Substitutions in an antibody Fv modelled against an XRE family transcriptional regulator

The target was an XRE family transcriptional regulator from Bacillota: MKTSDMIKELCNKKNISVSELARRIGQTPQNFGKKLKRDTVTLEELKLIADVMEVTFEQSFIFPDGEQIKTSNE

The starting Fv, numbered sequentially along each chain, was: VH: QVQLVQSGAEVKKPGASVKVSCKASGYTFKSYFIHWVRQAPGQGLEWMGWIMIINGNTNYAQKVQGRVTMTADTSTSTAYMDLRSLRSDDTAVYYCARAVNLSRMDVWGQGTTVTVSS VL: DIVMTQTPLSLSVTPGQPASISCKSSQSLEDEDGIQVLYWYLQKPGQPPQLLIYEASNRFSGVPDRFSGSGSGTDFTLKISRVEAEDVGIYYCMQGLQSPNTFGQGTKVEIK

The predicted pose of the binder on its target:
Amino acid sequence: MKTSDMIKELCNKKNISVSELARRIGQTPQNFGKKLKRDTVTLEELKLIADVMEVTFEQSFIFPDGEQIKTSNE
Amino acid sequence: QVQLVQSGAEVKKPGASVKVSCKASGYTFKSYFIHWVRQAPGQGLEWMGWIMIINGNTNYAQKVQGRVTMTADTSTSTAYMDLRSLRSDDTAVYYCARAVNLSRMDVWGQGTTVTVSS
Amino acid sequence: DIVMTQTPLSLSVTPGQPASISCKSSQSLEDEDGIQVLYWYLQKPGQPPQLLIYEASNRFSGVPDRFSGSGSGTDFTLKISRVEAEDVGIYYCMQGLQSPNTFGQGTKVEIK
Repeated sequence: MKTSDMIKELCNKKNISVSELARRIGQTPQNFGKKLKRDTVTLEELKLIADVMEVTFEQSFIFPDGEQIKTSNE
Repeated sequence: QVQLVQSGAEVKKPGASVKVSCKASGYTFKSYFIHWVRQAPGQGLEWMGWIMIINGNTNYAQKVQGRVTMTADTSTSTAYMDLRSLRSDDTAVYYCARAVNLSRMDVWGQGTTVTVSS
Repeated sequence: DIVMTQTPLSLSVTPGQPASISCKSSQSLEDEDGIQVLYWYLQKPGQPPQLLIYEASNRFSGVPDRFSGSGSGTDFTLKISRVEAEDVGIYYCMQGLQSPNTFGQGTKVEIK
């Protein structure tokens, strides 16, 4: 699942348009749409999206023994 | 109740700077934008810019680009607008406003009168 | 910059009568999802502006239902079904589609 697909699904579940999400994170809908098409949404943007949408985003490397190196917006 | 309380009136000479404060209460300060809008005597409203409190990102109207700095201090829930190199046509009432996004300004401060005269 | 033009610039209304204010933009205010990114504000005498209508037709919390917004594209209207004394002030439309956000020149509403 691409990052853009995850963001669109999040918008759908929160009943917020992609254009409104863009405005809430301080971007024009045109610029944000380009980032989605180009798959150039950054980690900092994902954390910001999670904050505005009141959800948790996390990203991790998981070692074979279960040890993790992770970051989140929380 | 959501409230924005601004600093008091200022009188300045051309070439000086002014820094207006806007103290927020009654809501989660970092979750919103703060916009700044000014109104010259007897004139309409002119949007100056916004700051996204959570990350400090700003967007300024071209007319004031290079002369304005918008900042925030989350520890005191206070936003600031610093306007430099003042001119007589900067004489206005300056409003701060809370917004959920780039444009929807739903709660406004009481305004701060800035007078620039020689 | 998107230019916002209001008509009339001044309106004198008998209490209890309807009022209508037109706002025209120099380009469409419709976003990619079909949202009309237009707002109406009222500035009462001696007060800061207050939000009345967002996204062309949604009343903000606490705004009486005698206020209604409509329109799309470049043509928008604010209607007050029965003007009351507390409705006196200057009404502004604002577009939020593109930076900079821009206001109309305002419509002063008075009671006669």

All structures, and all gains, losses and neutral effects reported here, were computed rather than measured.

Following VH I54V, the complex showed impaired predicted binding, and the starting design remained the incumbent. In CDR-H2, I54 had rested against target D51. Valine is one carbon shorter and may have reached that helix less well, but the mutant gave no reliable pose in which to check this.

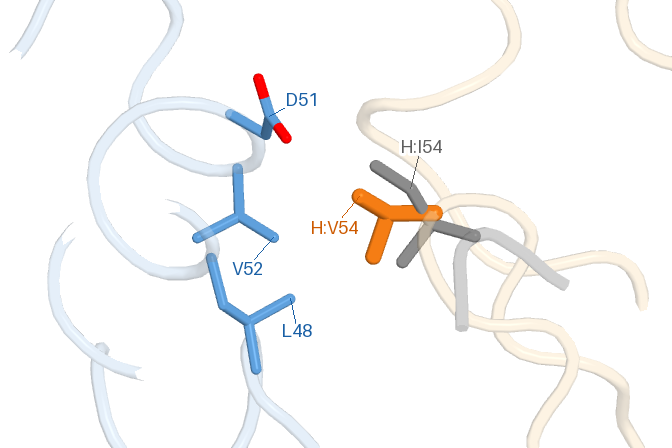
VH I54V is shown with target L48, D51 and V52, with the old side chain in gray, the new one in orange and target residues in blue. Dashes in these pictures mark polar contacts in a single prediction; the text counts only contacts that most of the models share.

In the VH V100I/VL I35N mutant, predicted recognition of the target improved over the incumbent, and both substitutions were carried forward. In CDR-H3, I100 lay against target R24, as valine had. In CDR-L1, where I35 had made no stable contact, N35 took over a hydrogen bond to target S17 from VL D33. Either a fuller fit against the arginine or a polar partner for the serine could have helped.

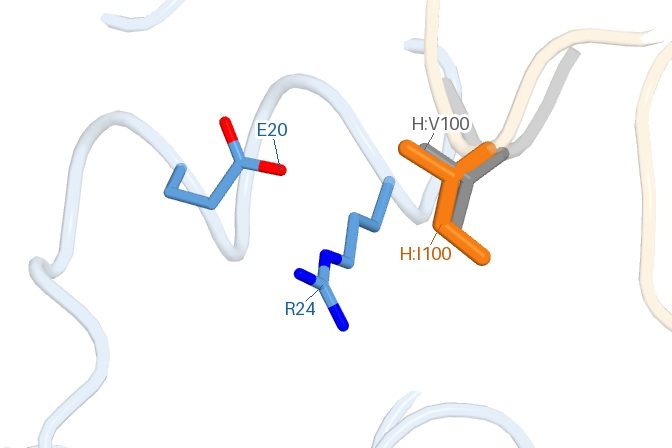
VH V100I is shown with target E20 and R24.

The predicted binding outcome for VL D33Q, relative to the incumbent, was a large loss. This CDR-L1 aspartate had contacted target S17 and S19, hydrogen bonding to both the backbone and side chain of S19. The longer, neutral glutamine probably fitted this site poorly, although the mutant could not be placed on the target with confidence.

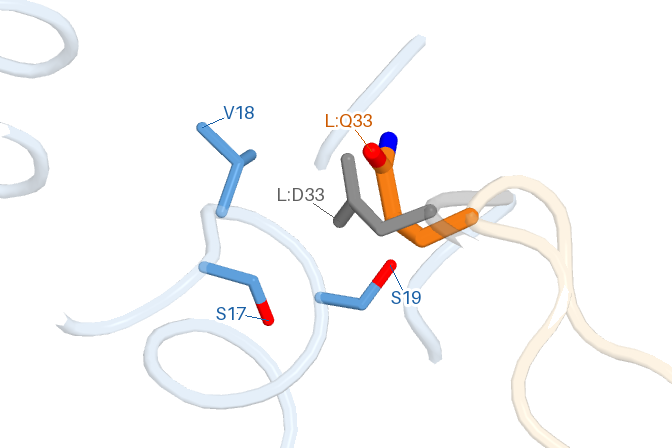
VL D33Q is shown with target S17, V18 and S19.

When VH F33W was assessed, the binder was predicted to underperform the incumbent by a wide margin. In CDR-H1, F33 had lain against target R24 and G26. The mutant's pose was too uncertain to assign contacts, but the larger indole may have lacked room so close to the target backbone.

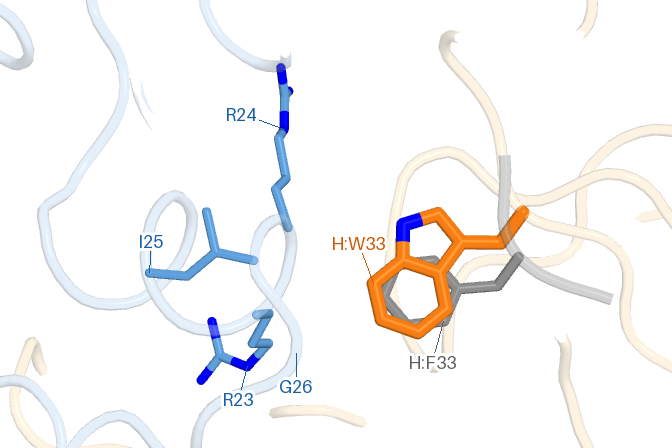
VH F33W is shown with target R23, R24, I25 and G26.

With VH L102T introduced, predicted affinity rose sharply, and the mutant became the incumbent. Threonine preserved this CDR-H3 position's contacts with target R23 and G26. A backbone-to-backbone hydrogen bond with R23, present in the starting design but absent from the previous incumbent, also returned. The smaller, uncharged side chain may have let the loop settle more snugly against the helix.

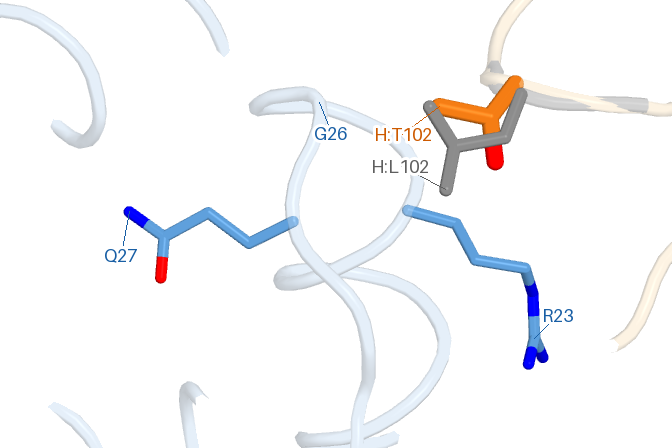
VH L102T is shown with target R23, G26 and Q27.

Following VL D31T/E32A, modelled binding was essentially unchanged, and the incumbent was retained. In CDR-L1, T31 still touched target S19 and P29 but lacked the aspartate's salt bridge to R23, while A32 gave up the glutamate's contacts with P29 and Q30. VL D33 traded its contact with target S17 for a hydrogen bond to the V18 backbone, and VL L97 reached target P29. The two acidic side chains were apparently either dispensable or compensated for.

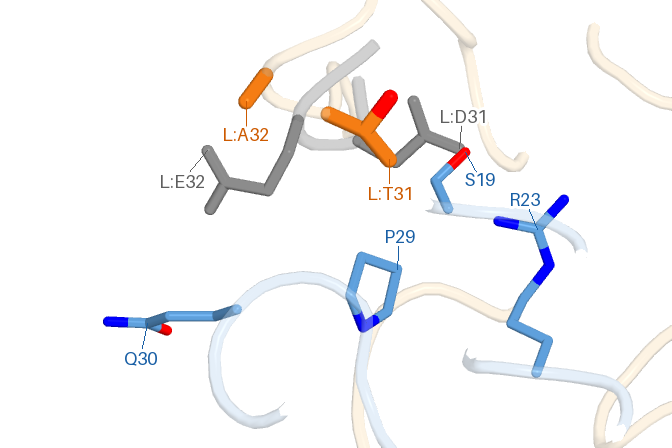
VL D31T/E32A is shown with target S19, R23, P29 and Q30.

In the VH W50R/VL D31L mutant, predicted recognition was far poorer than in the incumbent. In CDR-H2, W50 had covered target G26, whereas arginine found no lasting partner. VL L31 lost the salt bridge and only grazed target S19, R23 and P29. Target R23 gained hydrogen bonds from VH S103 and VL Y39, but VL E32 lost its contacts, and VL D33 exchanged its bond to the target S19 backbone for one to S17. Glycine leaves backbone exposed for a flat ring to cover, so removing tryptophan was a plausible cause, though neither substitution was tested alone.

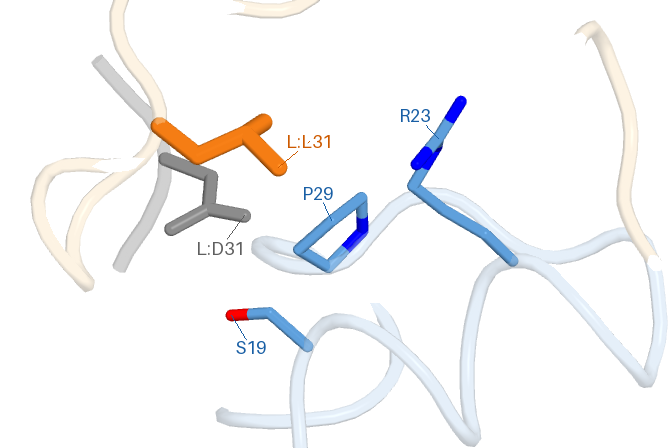
VL D31L is shown with target S19, R23 and P29.

Against the incumbent, the computed binding outcome for VH M52Q/VL D31Q was a large loss. In CDR-H2, M52 had packed against the hydrophobic target residues I25 and L48; glutamine instead hydrogen bonded to the R24 backbone. VL Q31 stayed against target S19 and P29 but replaced the R23 salt bridge with a hydrogen bond, and VL E32 and D33 changed contacts as in the preceding mutant. Because the salt bridge had been removed without net cost in VL D31T/E32A, lost hydrophobic packing seemed the likelier explanation.

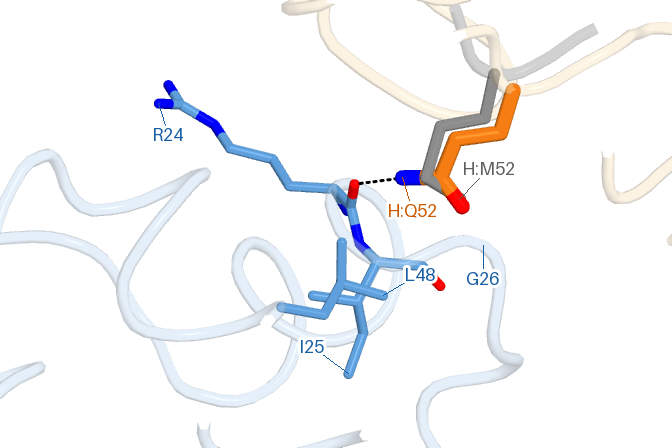
VH M52Q is shown with target R24, I25, G26 and L48.

On assessment, VH T102D/VL N35L was predicted to perform far below the incumbent. VH D102 kept the backbone hydrogen bond to target R23 but lost contact with G26. VL N35 had by then only brushed target S17, S19 and R23, and leucine brushed R23 alone. In addition, VH R104 approached the like-charged target R24, and VL E32 left target P29. A carboxylate may have been costly to bury at VH 102, but its effect could not be separated from that of the leucine.

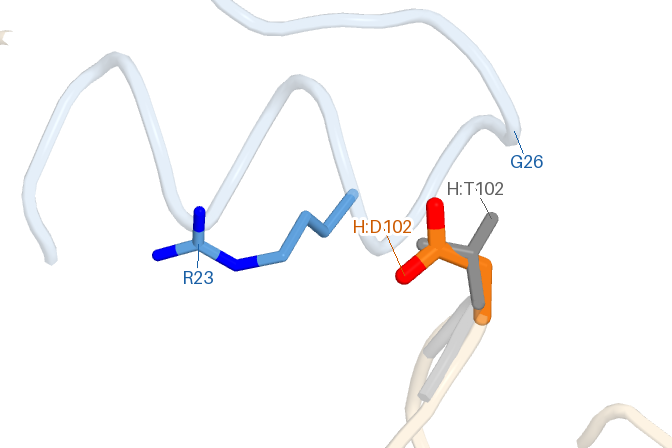
VH T102D is shown with target R23 and G26.

With VH M52R introduced, predicted affinity fell steeply. Like glutamine, arginine abandoned the packing on target I25 and L48 for a hydrogen bond to the R24 backbone, and VL E32 again lost target P29 and Q30. This single substitution strengthened the inference that a polar bond could not replace methionine's fit on the hydrophobic patch.

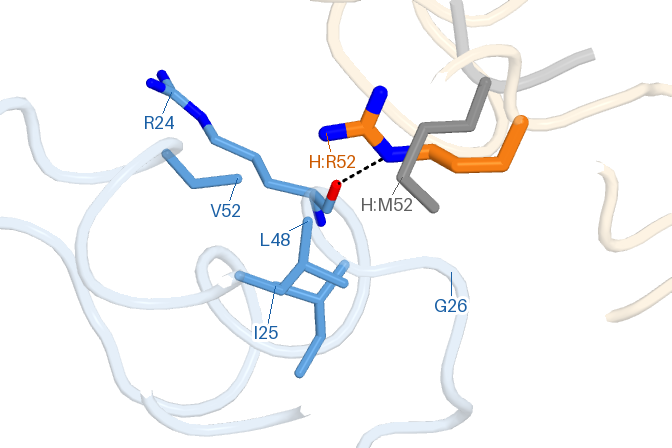
VH M52R is shown with target R24, I25, G26, L48 and V52.

Following VL N35W/V37Y, the complex showed severely impaired binding in the prediction. In CDR-L1, W35 retained none of the asparagine's light contacts. Y37 packed against and hydrogen bonded to target R23, which valine had scarcely reached, and the backbones of VL G96 and L97 also bonded to that arginine. However, VL D31 lost target S19 and VL E32 lost target P29. Two bulky rings may have displaced the loop enough to outweigh the added bonds.

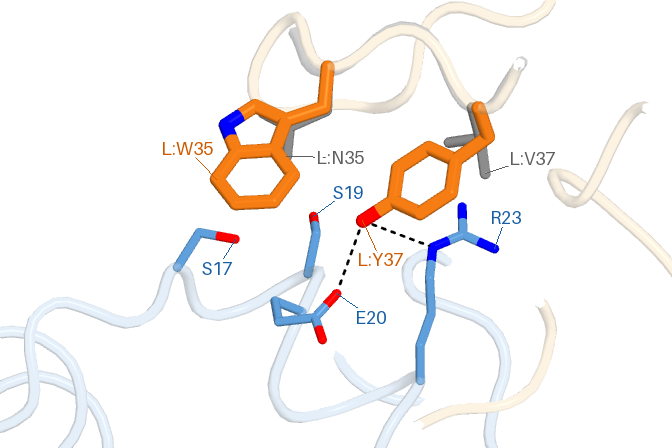
VL N35W/V37Y is shown with target S17, S19, E20 and R23.

In the VH T102D/VL D33N mutant, modelled recognition was much poorer than in the incumbent. VH D102 again held target R23 but not G26. VL N33 preserved most of the aspartate's contacts with target S17 and S19, although it removed the charge and its own backbone no longer bonded to S19. Both mutants carrying VH T102D thus fared badly, which suggested that aspartate suited that position poorly without isolating its effect.

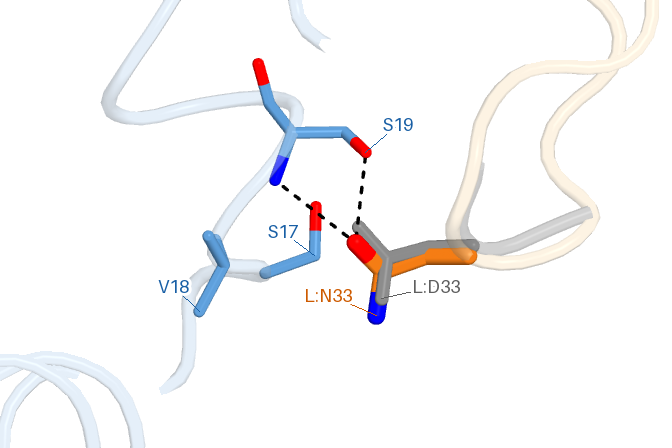
VL D33N is shown with target S17, V18 and S19.

The predicted binding outcome for VH N101S/VL E32P was a wash, and the incumbent stood. In CDR-H3, serine maintained the packing on target R23 and R24 but lacked the asparagine's hydrogen bond to E20. VL P32 kept target P29 and released Q30. Neither lost contact appeared essential, although opposing effects could have cancelled.

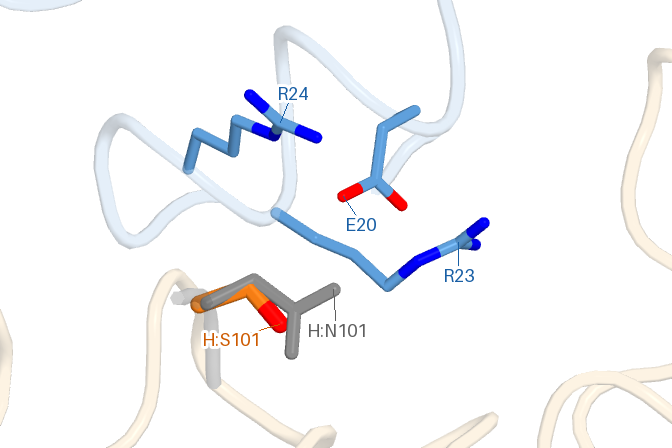
VH N101S is shown with target E20, R23 and R24.

When VL E32P/L97F was assessed, the binder was predicted to outperform the incumbent, and both substitutions were kept. Proline again contacted target P29 without the glutamate's reach to Q30. At position 97 in CDR-L3, neither leucine nor phenylalanine touched the target consistently, so the contacts did not explain the gain. Proline may have stiffened CDR-L1, or phenylalanine may have improved packing within the Fv.

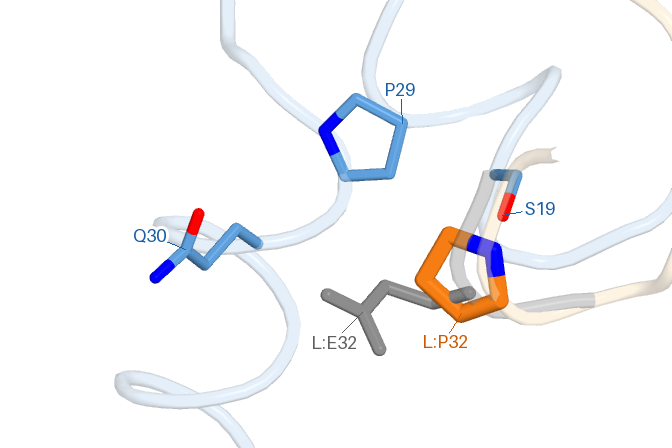
VL E32P is shown with target S19, P29 and Q30.

With VH I100T/S103D introduced, predicted affinity fell, and the pair was not retained. In CDR-H3, T100 only skimmed target R24, against which isoleucine had packed. Position 103 stayed at the edge of target R23 and formed no salt bridge despite its new charge, while VL V37 lost its contact with that arginine. Reduced nonpolar packing along the two arginine side chains was a possible cause.

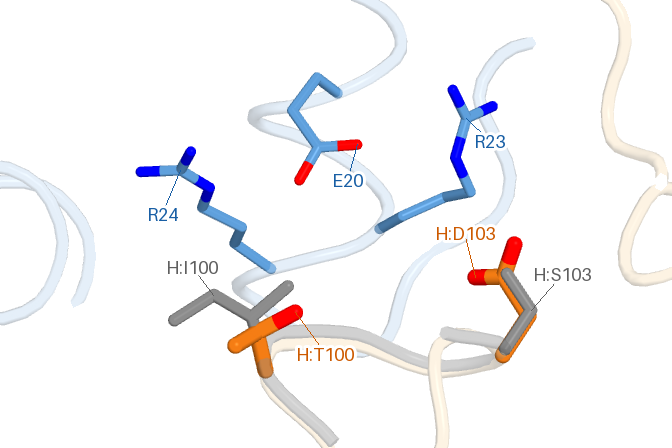
VH I100T/S103D is shown with target E20, R23 and R24.

The best design overall carried VH V100I/L102T and VL E32P/I35N/L97F. It had a confidently modelled interface and was predicted to bind far better than the starting Fv.

Its sequence was: VH: QVQLVQSGAEVKKPGASVKVSCKASGYTFKSYFIHWVRQAPGQGLEWMGWIMIINGNTNYAQKVQGRVTMTADTSTSTAYMDLRSLRSDDTAVYYCARAINTSRMDVWGQGTTVTVSS VL: DIVMTQTPLSLSVTPGQPASISCKSSQSLEDPDGNQVLYWYLQKPGQPPQLLIYEASNRFSGVPDRFSGSGSGTDFTLKISRVEAEDVGIYYCMQGFQSPNTFGQGTKVEIK

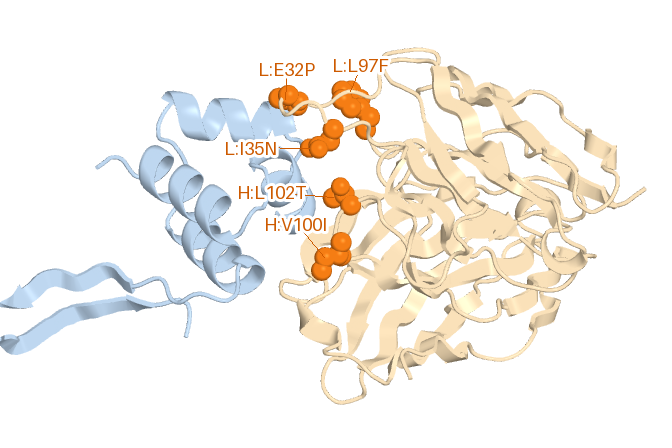
The final complex is shown with the target in pale blue, the binder in pale orange and the side chains that differ from the start as orange spheres.

Taken together, the predictions favored close packing of uncharged side chains around target R23, R24 and G26. This came from aromatic rings at VH F33 and W50, an aliphatic residue at VH 100 and, most clearly, a small threonine at VH 102, whose backbone bonded to R23. Beside these, they favored hydrophobic VH M52 on target I25 and L48, and isoleucine over valine at VH 54, next to target D51. In the light chain, the short, acidic D33 was preferred at target S19, with polar VL N35 near target S17. VL D31 and E55 formed salt bridges to target R23 in the best design, although VL 31, like VL 32 and VH 101, tolerated some change.

The predictions disfavored glutamine or arginine at VH 52, tryptophan at VH 33 and glutamine at VL 33. On the weaker evidence of paired substitutions, they also disfavored arginine at VH 50, threonine at VH 100 with aspartate at VH 103, aspartate at VH 102, and bulky aromatics at VL 35 and 37. New hydrogen bonds brought no predicted gain when existing packing was lost along with them.